The target is a DUF6597 domain-containing protein from Bacteroidota.

Target sequence: MSKYQISYLSKRPLARLNPLIESIWMVTNDAEQSIDGIILPDGKIDLFLFLDEQDHFEIFISGICDEPIRKPAFPKSRMFAVSFYPTAAEYLFKQSFADLRNKRHVFETHFIGFAKRI

Starting nanobody, numbered sequentially along the chain: QVQLVESGGGLVQAGGSLRLSCAASGFTLSNALVWWYRQAPGKEREWVAAIYTGNGSTWYADSVKGRFTISRDNAKNTVYLQMNSLKPEDTAVYYCNVDLGPGRYLYDDYWGQGTQVTVSA

Co-folded model of the target and the binder:
Amino acid sequence: MSKYQISYLSKRPLARLNPLIESIWMVTNDAEQSIDGIILPDGKIDLFLFLDEQDHFEIFISGICDEPIRKPAFPKSRMFAVSFYPTAAEYLFKQSFADLRNKRHVFETHFIGFAKRI
Amino acid sequence: QVQLVESGGGLVQAGGSLRLSCAASGFTLSNALVWWYRQAPGKEREWVAAIYTGNGSTWYADSVKGRFTISRDNAKNTVYLQMNSLKPEDTAVYYCNVDLGPGRYLYDDYWGQGTQVTVSA
């Protein structure tokens, strides 16, 4: 059916987290080629964690999106996502995400490197 | 064997209407992002409308807003493009394109063969 070696997993959060987190999901590309994909908008704040087998590690946050977002699945990589309800994300991260509507913020390389090493 | 078949193209006078259909077979349009693209001679292919079949959300290019309407009939496994107030600049081959995948990540895509729309002045 699918012509690609992509896997998708989705889990509901623990019940007490339901008011804060809508879903936790992961995309894995086991292929040697990049695959162009689209993330469907859901009106949430998404925290993404990207990993590949060359120890490239990125964390980024996407604001509220009302358009489909083109996001490649790079070769031999995984992308984890936590989809927060917007008010919960603002509470947990102590900031507004209004200026990130249909945008994303990649954390600084220094910060990402520090987090990867811990 | 995934197939997309467009139909409903033809010749129409400016100001007229046409309804395009994109019928899917070999898969179900239950969680799909369906696009209509068009390509005029000498121009790059451009999207004009999209619909997410899971919840019916729609998107339109500025050039067609208020004139074109995309819709779905999940029971018939078909997506429609109603084109009203047609202009000569709408002349193009119209293509149906589908992105498929589980959940929120759609990565498997298919194209139809296209249907010609010609709008005479």

All structures and outcomes described here are computed predictions, and no binding has been measured.

## Candidate 1: Y105L and Y107H

Replacing two CDR3 tyrosines, with Y105L and Y107H, gives a large predicted loss against the starting design, which serves as the reference. In that design, the binder's Y105 lies among target Y8, V27, G37, I38, I39 and A73 and hydrogen-bonds to the target backbone at K71 and A73. Binder Y107 rests against target I6.

The candidate has no reliably modelled complex, so its new contacts are unknown. Leucine lacks both the ring and the hydroxyl of tyrosine, a plausible cost at position 105, but either substitution could be responsible.

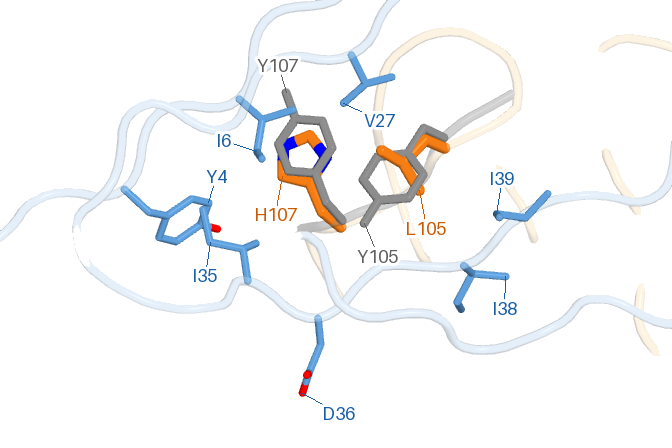
Y105L and Y107H, with old side chains in gray, new ones in orange and target residues, including I6, V27, I38 and I39, in blue. These views use one predicted model apiece and draw its polar contacts as dashes; a bond that most other predictions lack is treated as absent in the text.

## Candidate 2: D99L and L106E

D99L removes a negative charge from CDR3, and L106E adds one further along the loop. The pair comes out far behind in the prediction. In the reference, binder D99 touches target I38, while binder L106 forms a backbone-to-backbone hydrogen bond with I38 and leans on target L40. The new side chains cannot be placed with confidence. A carboxylate may be poorly suited to those hydrophobic neighbours, though its effect cannot be separated from that of D99L.

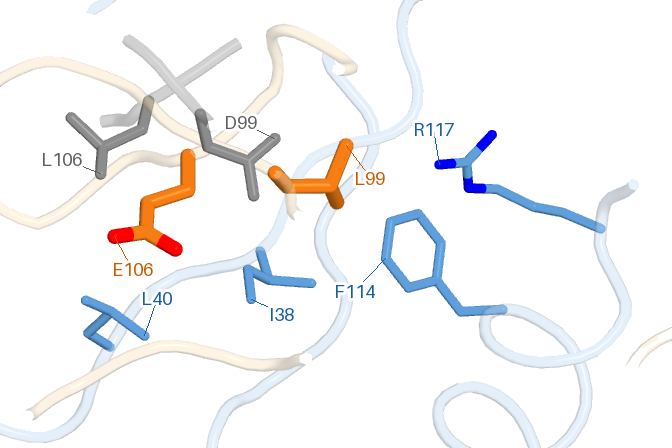
L106E and D99L, shown with target I38, L40, F114 and R117.

## Candidate 3: Y107V

On its own, the CDR3 substitution Y107V brings a large predicted loss. The tyrosine lies against target I6, and with valine there is no dependable binding arrangement. A short, branched side chain may fail to reach the surface that the ring covers. Even a residue with modest contacts can matter a great deal to the prediction.

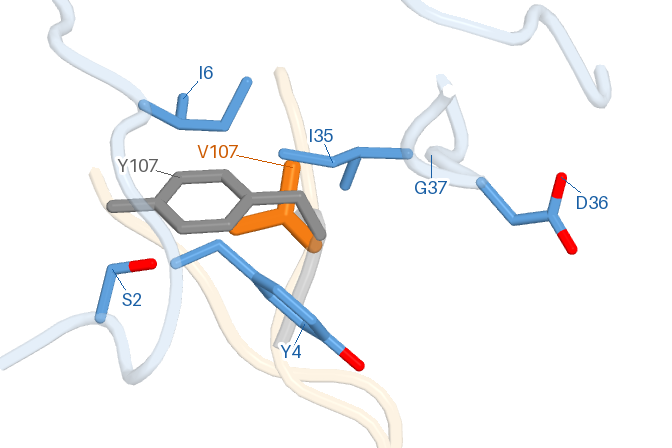
Y107V, shown with target residues including Y4, I6 and I35.

## Candidate 4: G103P and Y105K

With G103P and Y105K in CDR3, the nanobody falls far behind in the prediction. Binder G103 only grazes target Y8 and L40, whereas binder Y105 occupies a largely hydrophobic site. How the candidate would sit on the target is uncertain, and both substitutions are suspect. Proline restricts a backbone that glycine leaves flexible, and lysine brings a charge to the place of an aromatic ring.

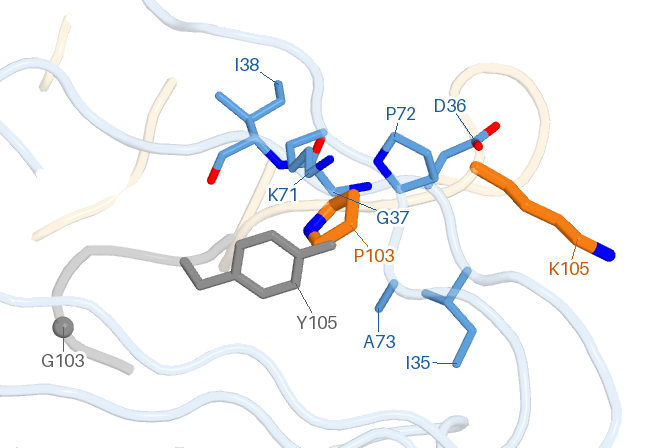
Y105K and G103P, overlaid on the reference pose, with target residues including G37, I38, K71 and A73.

## Candidate 5: N31L and Y105M

This candidate combines N31L in CDR1 with Y105M in CDR3, and the result is a large predicted loss. Binder N31 has only marginal contact with target L40. Methionine is hydrophobic, but it cannot reproduce the flat ring of binder Y105 or offer a hydroxyl to the target backbone. No convincing complex emerges. Losing the tyrosine seems the likelier cause, although N31L is not tested separately.

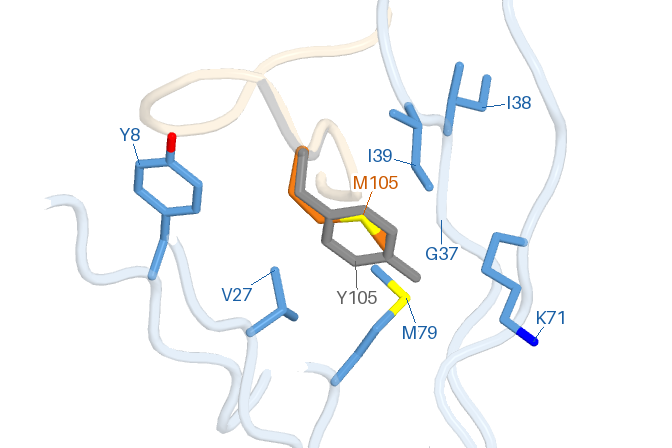
Y105M, shown with target residues including Y8, V27, I39 and K71.

## Candidate 6: L106Y

L106Y, a single substitution in CDR3, comes out far behind in the prediction. The leucine pairs its backbone with target I38 and sets its side chain against target L40. Tyrosine could in principle do both, yet the candidate has no trustworthy position on the target. The contacts do not explain this result.

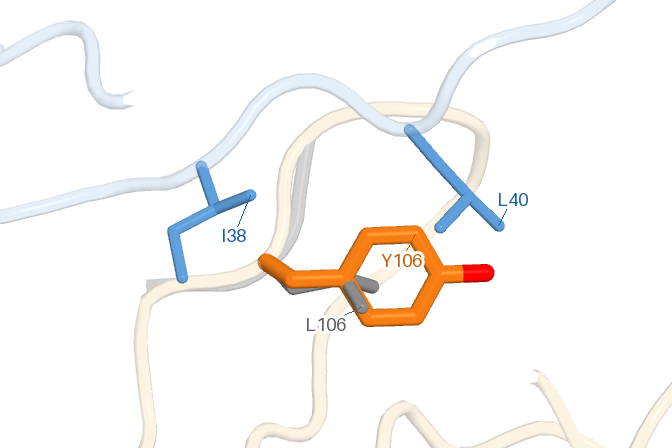
L106Y, shown with target I38 and L40.

## Candidate 7: W35E

In CDR1, W35E exchanges a bulky aromatic residue for an acidic one and yields a predicted gain. The tryptophan only brushes target I38 and R70, while the glutamate forms a salt bridge with R70. The likely benefit is that a large side chain contributing little gives way to one that complements a nearby positive charge. W35E is carried forward, and this candidate becomes the reference.

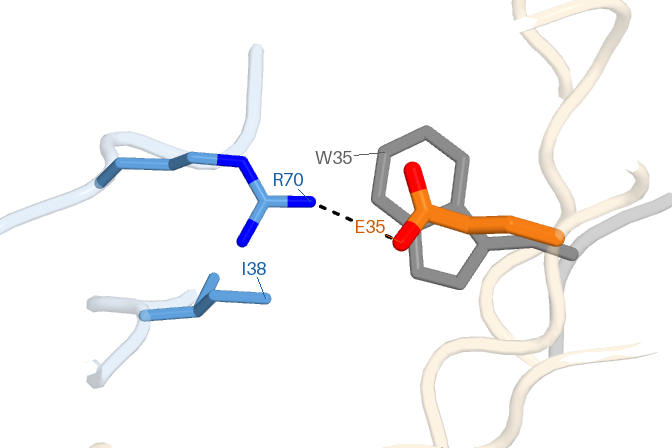
W35E, shown with target I38 and R70.

## Candidate 8: L106Y

L106Y is now made in the reference carrying E35, where it produces a large predicted loss. Leucine's backbone bond to target I38 and its contact with target L40 again give way to an unresolved complex. The improvement in CDR1 is evidently not enough to support this CDR3 substitution, and the cause remains unclear.

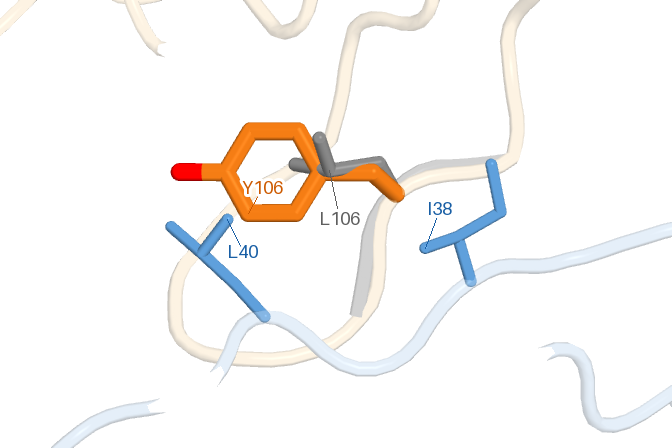
L106Y, drawn with I38 and L40 of the target.

## Candidate 9: G103D and L106I

Together, G103D and L106I put the design far behind in the prediction. In the reference, binder G103 skims target Y8 and L40, and binder L106 lies along target I38 and L40. The candidate's contacts are too uncertain to read. Isoleucine keeps leucine's hydrophobicity but branches closer to the backbone, while aspartate adds bulk and charge where there was no side chain. Either could disturb the shape of CDR3.

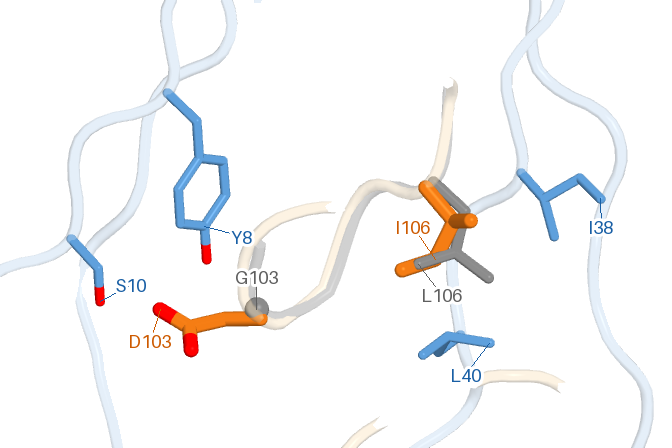
L106I and G103D, shown with target Y8, S10, I38 and L40.

## Candidate 10: W59L and L106F

Pairing W59L in CDR2 with L106F in CDR3 leads to a large predicted loss. Binder W59 hydrogen-bonds to the backbone of target D66 and covers target E67 and P68. A leucine side chain offers less surface and no hydrogen-bond donor, which may weaken the hold on this target loop. L106F also alters the residue facing target L40, and without a reliable complex the two effects cannot be told apart.

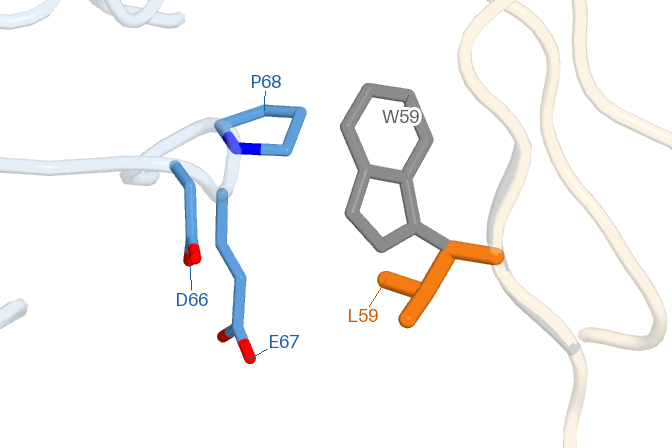
W59L, overlaid on the reference pose, with target D66, E67 and P68.

## Candidate 11: R104Y and L106D

The CDR3 substitutions R104Y and L106D come out far behind in the prediction. Binder R104 forms salt bridges with target D42 and D46, lies against target W25 and hydrogen-bonds to target S83. Its backbone also bonds to target Y8 and L40.

Tyrosine cannot replace the salt bridges, and aspartate at position 106 makes the loop more negative still. That probably suits this acidic part of the target poorly, although no well-defined complex is available to confirm it.

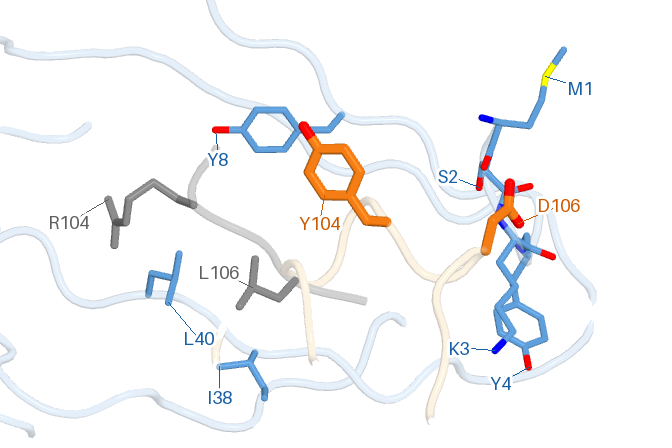
R104Y and L106D, overlaid on the reference pose, with target residues including Y4, Y8, I38 and L40.

## Candidate 12: W59Y

W59Y swaps one aromatic residue for another in CDR2, at a large predicted loss. The tyrosine still lies against target D66, E67 and P68, but the hydrogen bond to the D66 backbone disappears. This suggests that covering the loop is not sufficient. Tryptophan's larger ring system, or the placement of its NH donor, seems to fit better.

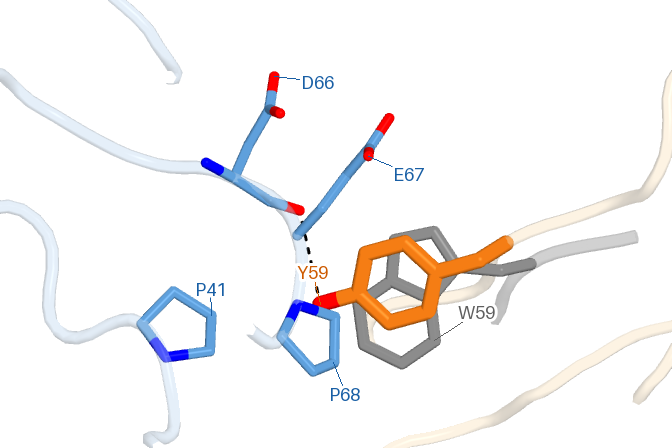
W59Y, shown with target P41, D66, E67 and P68.

## Candidate 13: L33M

With L33M in CDR1, the candidate comes out behind in the prediction. Methionine touches target I38 and P68 just as leucine does, while elsewhere binder D108 loses contact with target K3. The local contacts offer no clear explanation, though the more flexible methionine may be costlier to hold in place. The reference keeps L33.

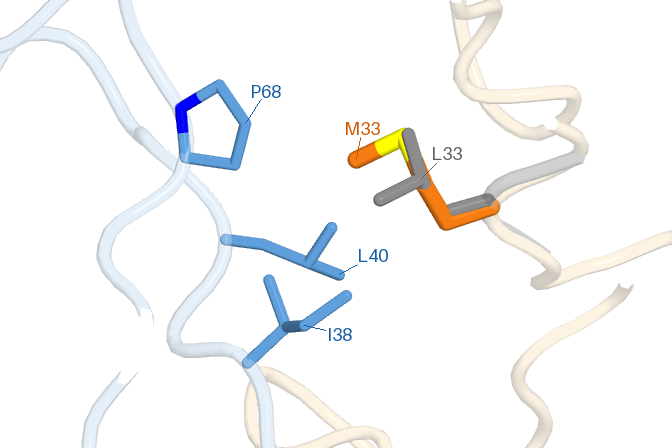
L33M, shown with target I38, L40 and P68.

## Candidate 14: D99N

D99N turns a CDR3 carboxylate into an amide and comes out ahead in the prediction. Both residues rest against target I38, so a neutral group may simply be easier to accommodate beside that hydrophobic side chain. The contact between binder D108 and target K3 disappears here too, which suggests that it is dispensable. D99N joins W35E in the new reference.

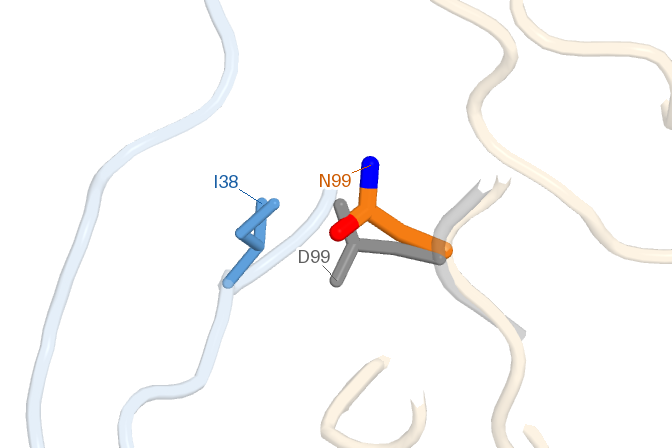
D99N, shown with target I38.

## Candidate 15: N31I and E35W

Two CDR1 substitutions, N31I and the reversion E35W, add up to a predicted loss. Binder I31 finds no consistent partner on the target. The restored tryptophan touches target I38 and P68 but gives up the salt bridge to target R70. Elsewhere, binder L33 gains contact with target L40, and the backbone of binder D109 loses its hydrogen bond to target K3. The result agrees with candidate 7 in favoring the charge pair, although N31I may contribute.

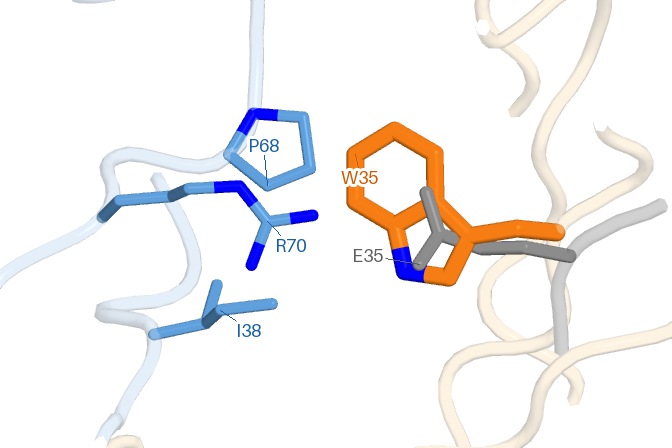
E35W, shown with target I38, P68 and R70.

## Candidate 16: Y105P and L106V

Y105P and L106V change adjacent CDR3 residues, and the predicted loss is large. Proline removes the tyrosine's broad hydrophobic contact, which in this reference extends to target M79, along with its hydroxyl. Both new residues also constrain the backbone near its pairing with target I38. These are plausible causes only, because the candidate's placement is unreliable.

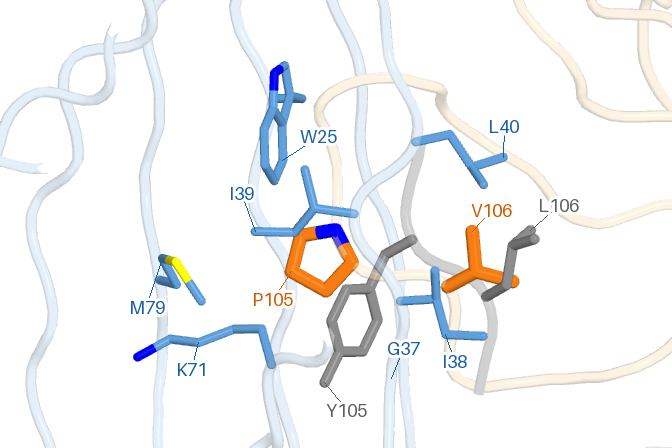
Y105P and L106V, shown with target residues including I38, I39, L40 and M79.

## Candidate 17: P102I and L106Y

Combining P102I and L106Y in CDR3 gives a predicted gain. Binder I102 keeps proline's contact with target Y8, and binder Y106 keeps both the backbone bond to target I38 and the contact with target L40.

The wider interface shifts. Binder W47 now meets target E67 and P68, and binder A50 also reaches P68. In exchange, binder W59 and D109 lose their hydrogen bonds to target D66 and K3, respectively, and binder Y105 loses contact with target Y8.

L106Y alone falls far behind in candidates 6 and 8, so its effect appears to depend on context. Removing the proline may let the loop adjust, but D99N is also present now, and P102I is never tested alone. Both substitutions pass into the reference.

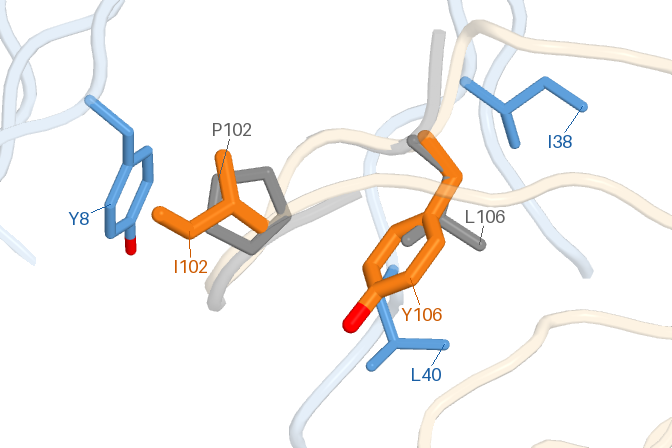
L106Y and P102I, shown with target Y8, I38 and L40.

## Candidate 18: G103I and Y106M

G103I and Y106M, both in CDR3, leave the candidate far behind in the prediction. Binder I103 makes firmer contact with target Y8 than glycine does, and binder M106 preserves the interactions with target I38 and L40. Their neighbours fare worse: binder R104 loses its backbone hydrogen bond to target Y8, binder Y105 its bond to the backbone of target G37, and binder Y107 its contact with target I35. Added bulk at position 103 may displace the loop, though Y106M could share the responsibility.

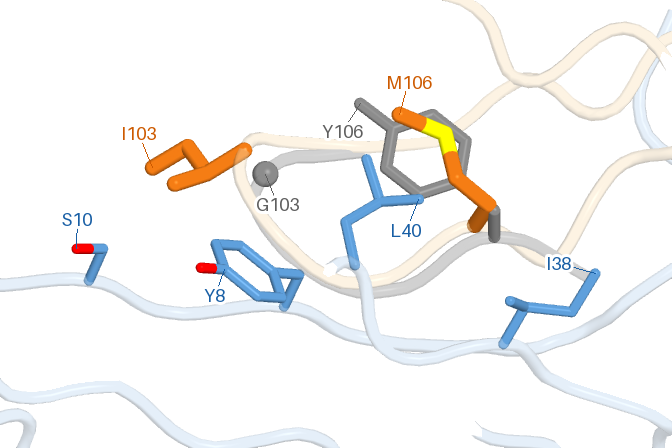
Y106M and G103I, shown with target Y8, S10, I38 and L40.

## What the predictions favor

The best design is candidate 17, which carries W35E, D99N, P102I and L106Y. It comes out far ahead of the starting nanobody in the prediction, and its interface is modelled with confidence.

Final sequence: QVQLVESGGGLVQAGGSLRLSCAASGFTLSNALVEWYRQAPGKEREWVAAIYTGNGSTWYADSVKGRFTISRDNAKNTVYLQMNSLKPEDTAVYYCNVNLGIGRYYYDDYWGQGTQVTVSA

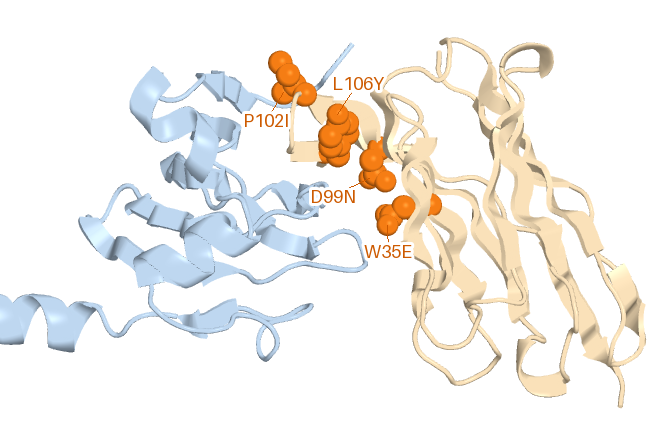
The whole final complex, with the target in pale blue, the binder in pale orange and the side chains that differ from the start as orange spheres.

In the predictions, CDR3 carries the core of the interface. The favored binder has an arginine at 104 to pair with target D42 and D46, and a tyrosine at 105 to fill the hydrophobic site around target V27 and I39 while bonding to the nearby backbone. Both are changed only alongside other residues, so the case for them rests partly on their contacts. Position 106 pairs its backbone with target I38 and covers target L40, using leucine or, in the presence of binder N99 and I102, tyrosine. At 107, tyrosine is strongly preferred to valine against target I6.

Around this core, the predictions favor glutamate at 35 opposite target R70, neutral asparagine at 99 beside target I38, and leucine over methionine at 33. They also favor tryptophan at 59 across the target loop from D66 to P68, where it remains in contact even without its hydrogen bond.

The predictions argue against replacing binder R104 or Y105 and against shrinking the aromatic residues at 59 and 107. On the weaker evidence of paired substitutions, they also discourage an acidic residue at 106 and any replacement of the glycine at 103.